Biochemist: The target is bacterial 6-carboxy-5,6,7,8-tetrahydropterin synthase: MRRYRLRVRDSFASAHSLRGYEGNCERMHGHNWKVEVEVESCRLDDRGIAVDFRLLKDLLKEVIGKLDHRNLNDVPPFDDMNPSSENIAQFIYGEIKGKLPEGVSLSSVTVWESETASATYSEVE

The starting nanobody is: QLQLVESGGGLVQAGGSMRLSCAASRNIFNLRMGWHRQAPGKQRELVAKIGFKKTKYADSVKGRFTISRDNTKNTVYLQMNSLKVEDTAVYYCAAYDPLENEDYWGQGTQVTVSS

Folding the sequences together gives this model.
Amino acid sequence: MRRYRLRVRDSFASAHSLRGYEGNCERMHGHNWKVEVEVESCRLDDRGIAVDFRLLKDLLKEVIGKLDHRNLNDVPPFDDMNPSSENIAQFIYGEIKGKLPEGVSLSSVTVWESETASATYSEVE
Amino acid sequence: QLQLVESGGGLVQAGGSMRLSCAASRNIFNLRMGWHRQAPGKQRELVAKIGFKKTKYADSVKGRFTISRDNTKNTVYLQMNSLKVEDTAVYYCAAYDPLENEDYWGQGTQVTVSS
Repeated sequence: MRRYRLRVRDSFASAHSLRGYEGNCERMHGHNWKVEVEVESCRLDDRGIAVDFRLLKDLLKEVIGKLDHRNLNDVPPFDDMNPSSENIAQFIYGEIKGKLPEGVSLSSVTVWESETASATYSEVE
Repeated sequence: QLQLVESGGGLVQAGGSMRLSCAASRNIFNLRMGWHRQAPGKQRELVAKIGFKKTKYADSVKGRFTISRDNTKNTVYLQMNSLKVEDTAVYYCAAYDPLENEDYWGQGTQVTVSS
């Protein structure tokens, strides 16, 4: 069976601190977060398209707009949960999962806190 | 997926103290934990809950009960002081995962307060 994997990227700027984590991460600090969303489809439409990249980019923009220019520690659920890269990736995944077109599944969400460090969330079937 | 096992229940005299424990089968760091109880003939009610920073108590137990958590042991506690006959119930440990929107429940432990 054929599979097509499509990726879109966007970024947002926000601050966070990790509560109960030893060291400098407990202090408030900011990142330019890069986000990649990967989707999968087994089919193409009559135009040879699995999903419109503009649709994906718009969905991602909407979700990260909830996080952008914010102190993440004040944005639910992070007001009572640490806004780690892992938890941010899972949050974005959950926000997108139910909004994809029929026949398109969410493969993963990756969040870069820097050029050298990232976390990816996906779900095992 | 997440197993919760309560312990520490039993028989206690009114005015006495008891501590319940709830052991979780995996890391509870991101979970909102709590205790509920169900007395005979009544609906299950919240007793106490604890998130990462926030706690909440039912009015009927404020000042007498204290919820706490030890994330390194994946364990939640309910310290119950100044117990009353009205505290007699099955006590259930509960967890809520806000990223998955999932609830988990233990099997319960009986607490009986005699006069």

Structural biologist: Every structure and binding outcome here is computed, not measured.

Biochemist: What does the nanobody edit F52N do to binding?

Structural biologist: It weakens predicted binding. In CDR2, F52 rests against target R19, D80 and N82, with a backbone hydrogen bond to D80. The mutant has no reliable placement, perhaps because asparagine is too short to cover that patch.

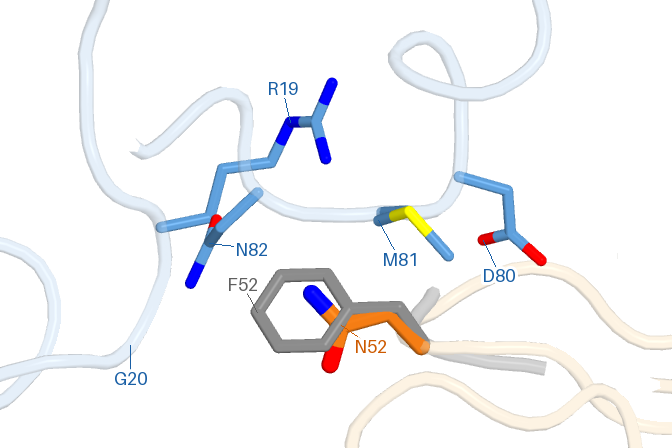
F52N near target R19, D80 and N82, with the old side chain gray, the new orange and target residues blue. Only one of the repeated predictions is pictured each time, with dashes for its possible hydrogen bonds; the text counts only contacts that most of the models share.

Biochemist: Which way does K53R+Y96L shift affinity?

Structural biologist: Likely downward. Binder K53 touches target R19 and bonds through its backbone to D80, while Y96 in CDR3 makes no lasting contact. The mutant's position is uncertain, and neither edit can be singled out.

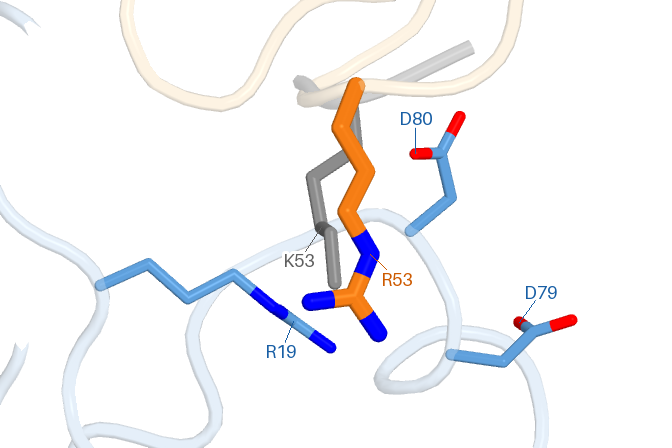
K53R beside target R19, D79 and D80.

Biochemist: Would F29I+L99V disrupt binding?

Structural biologist: Yes, in the prediction. F29 in CDR1 meets target N82, and L99 in CDR3 nestles among target M81, N87, Q90 and F91. Smaller side chains may fill these spaces poorly, though no convincing complex emerges to show it.

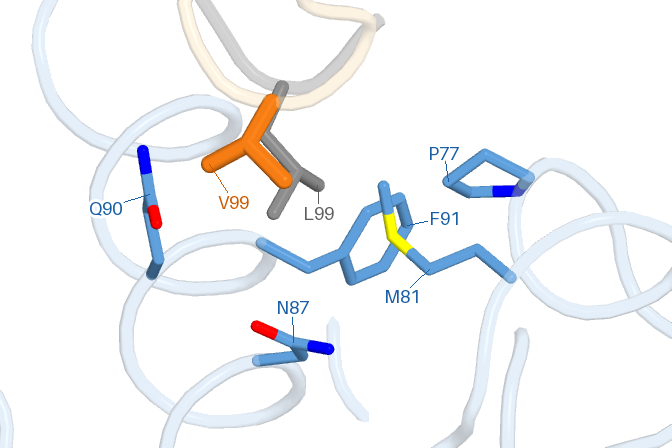
L99V overlaid on the earlier pose, near target M81, N87, Q90 and F91.

Biochemist: Any binding penalty from K53R+E100L?

Structural biologist: None; it's a predicted bonus, and this becomes the running best. Binder E100 hydrogen-bonds to target Q90 and Y121 but sits near negative E123. Leucine lies against the first two without that repulsion. Binder R53 adds a hydrogen bond to the target's D79 backbone, while binder R32 gains a salt bridge to target D80, and binder D97 a hydrogen bond to target Q90. Either edit could be responsible.

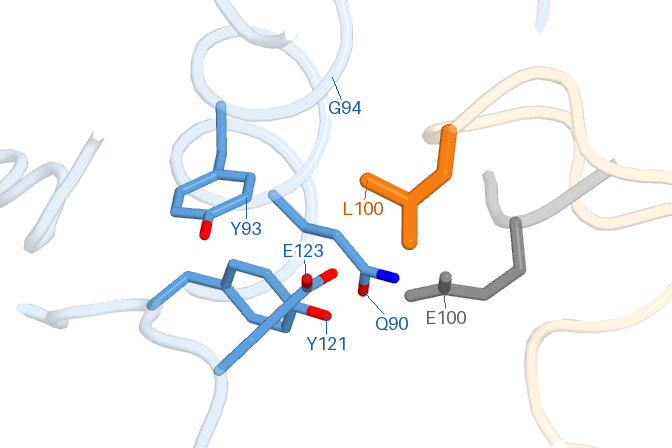
E100L beside target Q90, Y121 and E123.

Biochemist: What does F52Q+R53K do?

Structural biologist: It strengthens modelled binding, and both edits carry forward. Glutamine keeps phenylalanine's contacts with target D80 and M81, and its polar tip may suit this acidic neighborhood. Lysine stays beside target R19 but loses the D79 backbone bond. The new bonds from binder R32 and D97 also vanish, so contacts don't readily explain the gain.

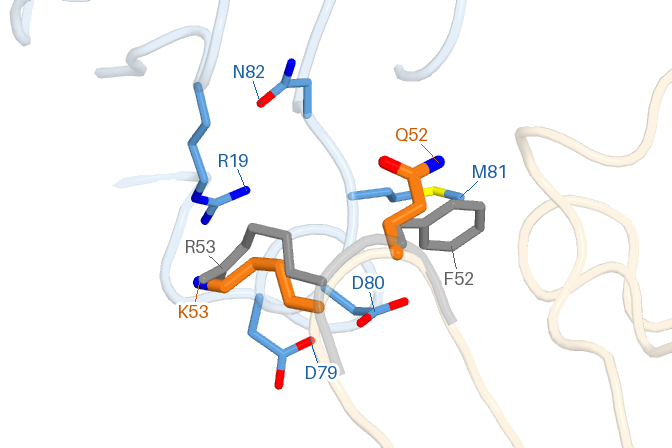
F52Q+R53K near target R19, D79, D80 and M81.

Biochemist: In which direction does D97Y move affinity?

Structural biologist: Likely sharply downward. D97 in CDR3 only grazes target Q90, yet with tyrosine the nanobody finds no dependable position. The ring may crowd the loop, or aspartate may support its shape.

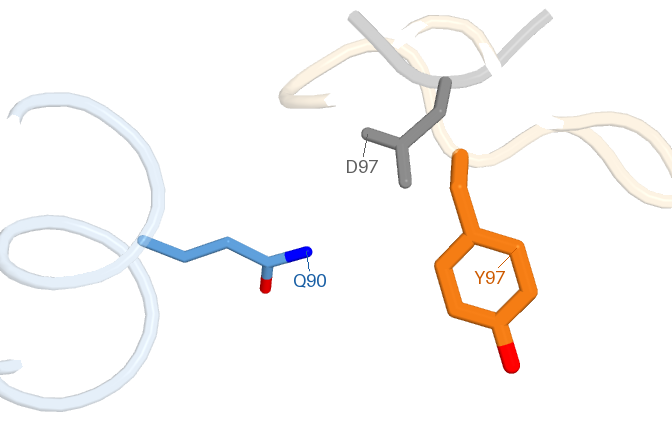
D97Y beside target Q90.

Biochemist: Would Q52Y+K53R disrupt binding?

Structural biologist: Yes, predicted binding suffers. Tyrosine retains the contacts with target D80 and M81, and arginine adds hydrogen bonds to the target backbone at D79 and D80. These contacts leave the decline unexplained.

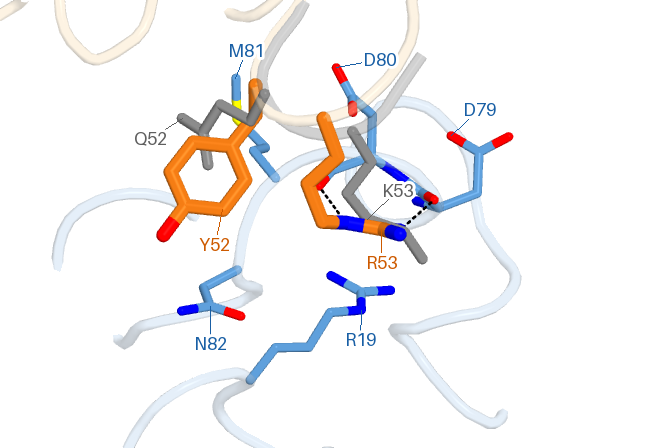
Q52Y+K53R near target R19, D79, D80 and M81.

Biochemist: Any penalty from G51A+L99W?

Structural biologist: Yes, a large predicted one, with no settled pose. Binder G51 brushes target D80, while binder L99 is surrounded by target F78, M81, N87, Q90 and F91. Tryptophan may overfill that pocket, though alanine's added methyl could also interfere.

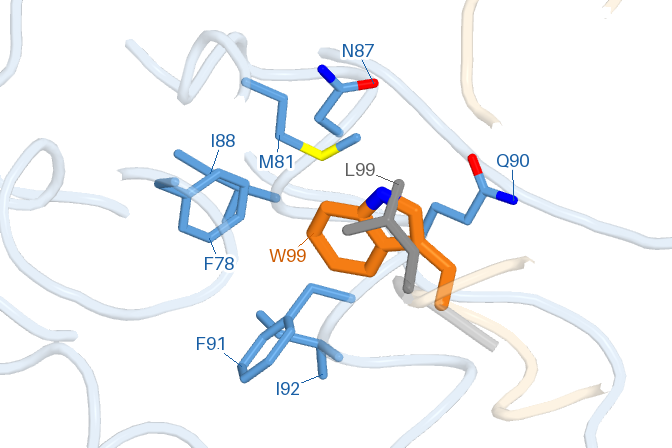
L99W overlaid on the earlier pose, near target F78, M81, N87, Q90 and F91.

Biochemist: What does N30V+K53W do to binding?

Structural biologist: It greatly weakens computed binding, leaving the placement unresolved. Valine cannot reproduce the side-chain hydrogen bonding of N30, which links CDR1 to target N87. Tryptophan replaces a flexible, positive side chain with a bulky ring beside target R19 and D80. Either change might hurt.

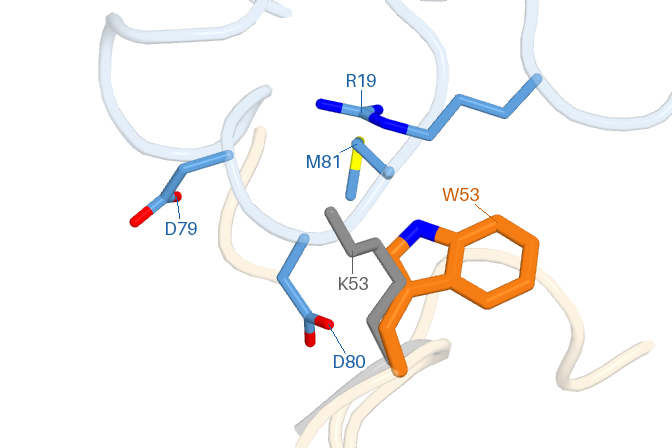
K53W near target R19, D79, D80 and M81.

Biochemist: Where does N30P+L99D send affinity?

Structural biologist: Probably downward, and the nanobody sits differently. Binder residue 30 trades target M81 and N87 for F91, while binder D99 lies outside leucine's pocket, just skimming target R70 and P76. Burying a charge in that largely hydrophobic pocket is probably costly, and proline may also distort CDR1.

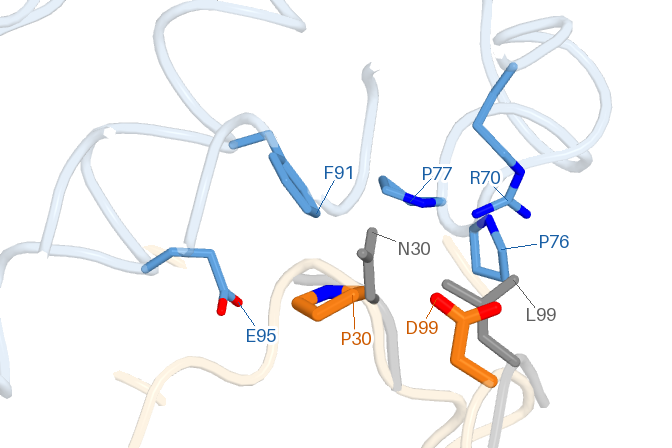
N30P+L99D with the old binder overlaid on the new pose, near target R70, P76 and F91.

Biochemist: Would K54N disrupt binding?

Structural biologist: No, predicted binding looks undisturbed. This CDR2 position exchanges a salt bridge with target D79 for an extra hydrogen bond to D80, which may compensate. The running best keeps lysine.

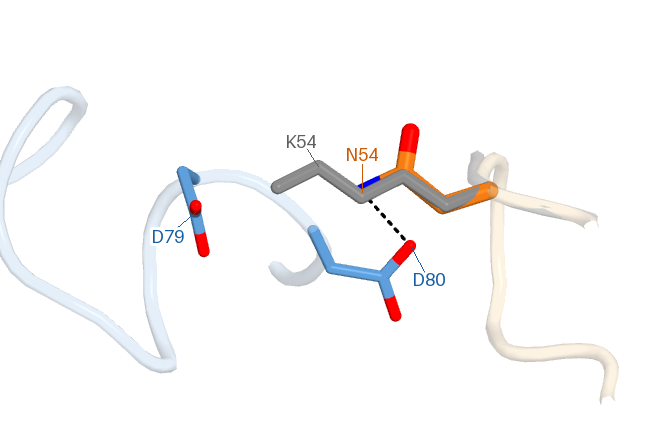
K54N beside target D79 and D80.

Biochemist: Any binding penalty from Q52H?

Structural biologist: Yes, a modelled penalty. Histidine still touches target D80 and M81, but its neighbors suffer: binder K53 loses target R19 and its backbone bond to D80, and binder K54 loses its bridge to target D79. The ring may displace CDR2, outweighing a regained bridge from binder R32 to target D80.

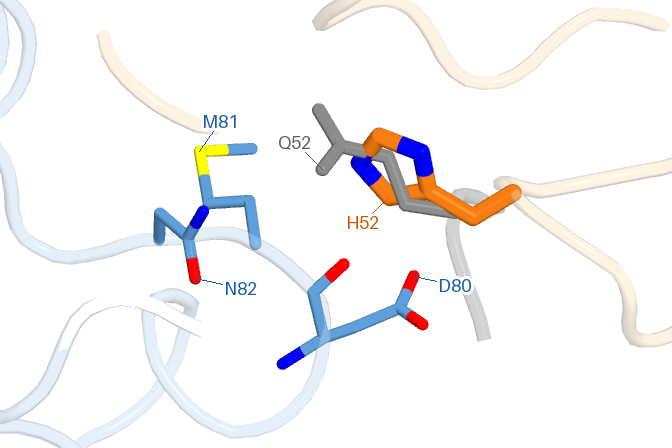
Q52H beside target D80, M81 and N82.

Biochemist: What does D97T do?

Structural biologist: It severely weakens predicted binding, with no trustworthy pose. Both small threonine and large tyrosine do badly, so bulk alone is an unlikely cause. Aspartate's faint contact with target Q90 explains little; I suspect it organizes CDR3.

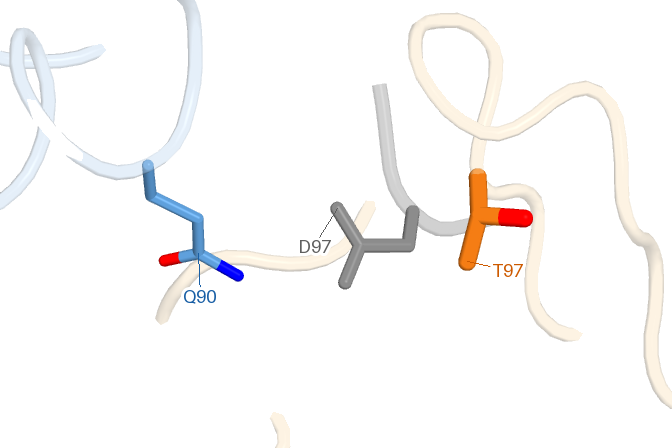
D97T overlaid on the earlier pose, beside target Q90.

Biochemist: Which way does G51S shift affinity?

Structural biologist: Neither; it is likely unchanged. Serine turns a glancing contact with target D80 into a hydrogen bond, and binder K53 and D97 gain bonds too. But binder K54 loses its bonds to target D79 and D80, and binder Q52 its packing against D80. The trade apparently evens out, and glycine stays.

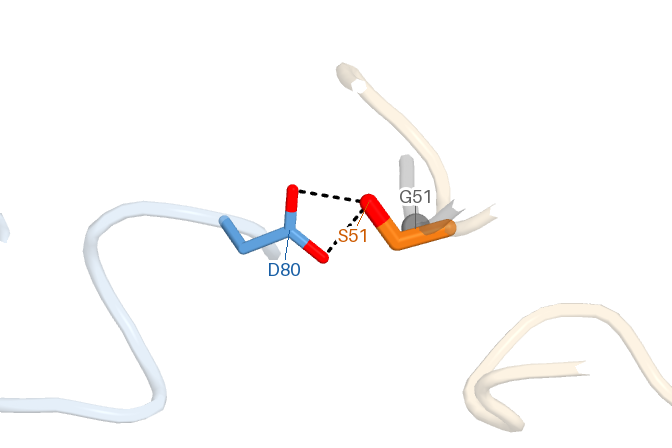
G51S beside target D80.

Biochemist: Would L100P disrupt binding?

Structural biologist: Yes, badly, according to the prediction. Binder L100 lies against target Q90 and Y121. Proline has less reach and constrains the backbone next to binder L99, which may be why no credible complex forms.

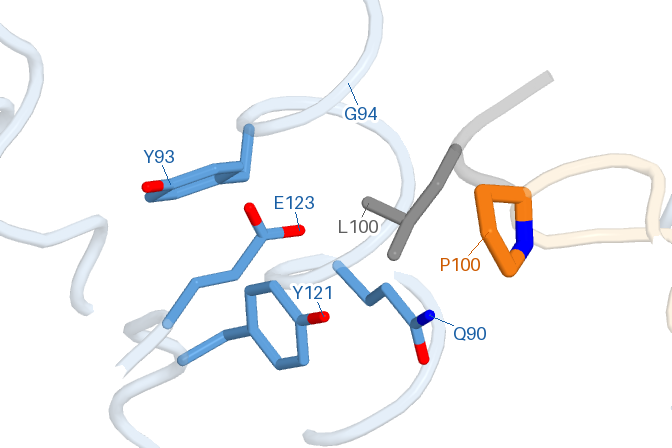
L100P near target Q90, Y93 and Y121.

Biochemist: Any penalty from K53R+P98M?

Structural biologist: None; a gain is expected, and this becomes the running best. Arginine keeps lysine's contacts with target R19 and D80, and methionine meets target P77 as proline does, while binder N30 loses target M81. Contacts don't account for the improvement. Removing proline might relax CDR3, but neither edit is tested alone.

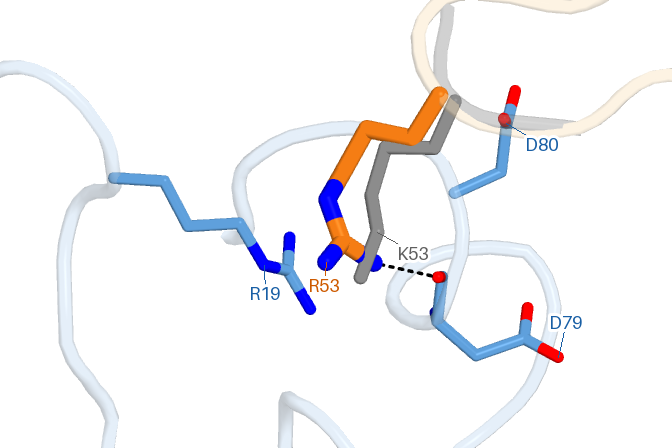
K53R beside target R19, D79 and D80.

Biochemist: What does T55I+N101K do to binding?

Structural biologist: Nothing notable; predicted binding holds steady, and neither edit is kept. Binder position 55 makes no stable contact either way. In CDR3, N101 skims target G94 and E95; lysine forms a salt bridge with E95 but approaches the target's positive K66, possibly cancelling the benefit.

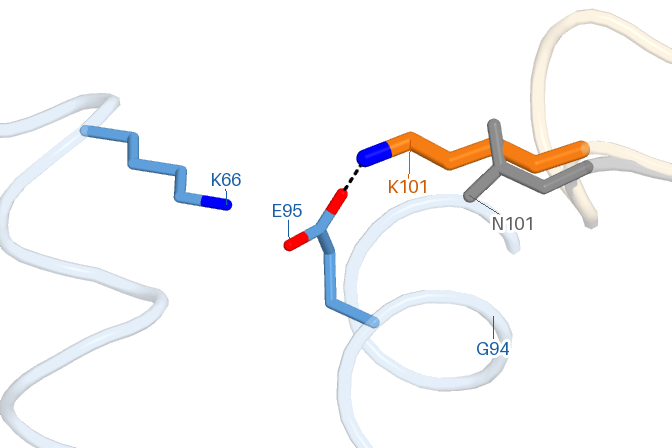
N101K near target K66, G94 and E95.

Biochemist: In which direction does L31Y+K54N move affinity?

Structural biologist: Likely downward. Position 31 in CDR1 has no steady partner before or after. Binder N54 gives up the bridge to target D79, this time without an extra bond to D80. K54N alone is neutral in an earlier design, so the tyrosine or the changed surroundings may matter.

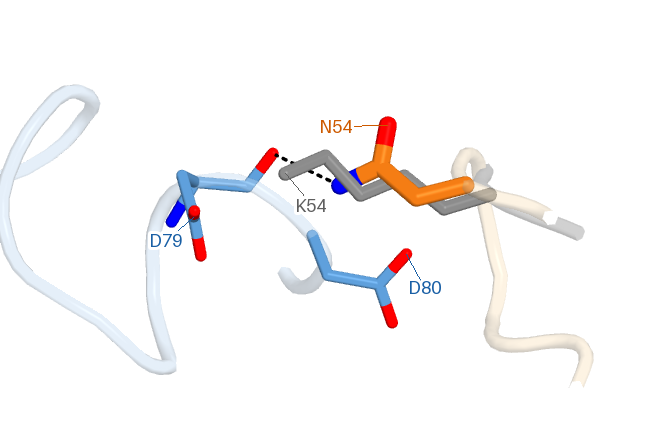
K54N beside target D79 and D80.

Biochemist: Would M98E disrupt binding?

Structural biologist: No, it enhances predicted binding and is kept. Glutamate lies against target P77 as methionine does, and binder R32 gains contact with target D80. No new salt bridge appears, so the cause is unclear; a charged tip may simply tolerate solvent better.

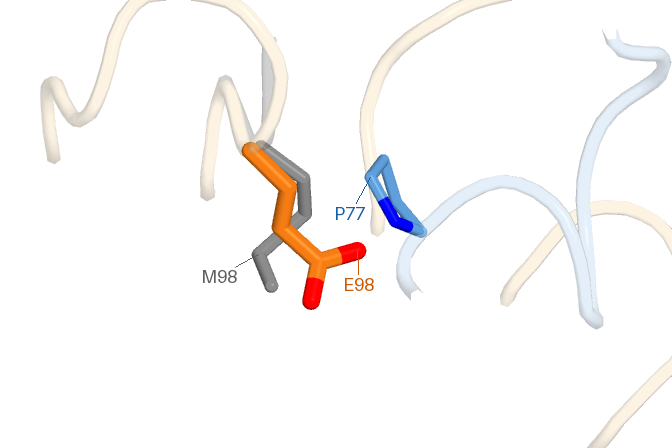
M98E beside target P77.

Biochemist: Which design is best overall?

Structural biologist: The one carrying F52Q+K53R+P98E+E100L. It is predicted to bind far better than the start, with moderate confidence in its interface: QLQLVESGGGLVQAGGSMRLSCAASRNIFNLRMGWHRQAPGKQRELVAKIGQRKTKYADSVKGRFTISRDNTKNTVYLQMNSLKVEDTAVYYCAAYDELLNEDYWGQGTQVTVSS

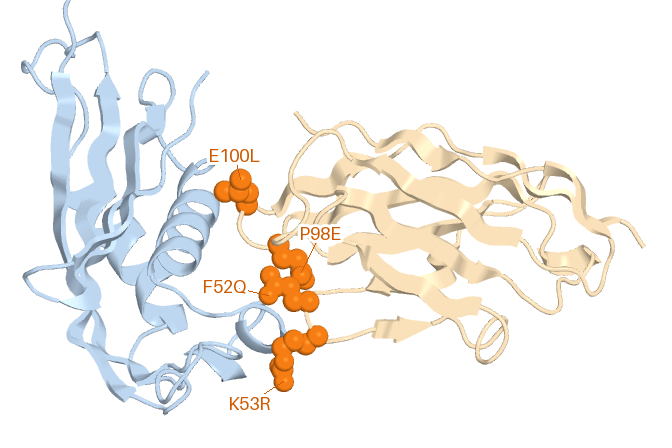
The final complex, with the target pale blue, the binder pale orange and side chains that differ from the start as orange spheres.

Biochemist: So what does this target want from a binder?

Structural biologist: The predictions favor two anchoring regions. In CDR3, they favor medium-sized hydrophobic side chains: L99 in the target pocket around F78, M81, N87 and F91, and L100 against target Q90 and Y121. Alongside, the binder does best with aspartate at 97 and glutamate at 98, and its E102 pairs with target K97.

In CDR2, they favor backbone hydrogen bonds to target D80, with glutamine at 52 and a long, positive side chain at 53, though arginine isn't clearly better than lysine. Binder K54 reaches target D79, and in CDR1 the amide of N30 bonds to target N87.

The predictions argue against replacing binder D97, putting proline at 100, or using asparagine or histidine at 52. From paired edits only, they also discourage shrinking, enlarging or charging L99, and replacing N30. An added hydrogen bond or salt bridge may bring no predicted gain when it costs a neighboring bond or approaches a like charge.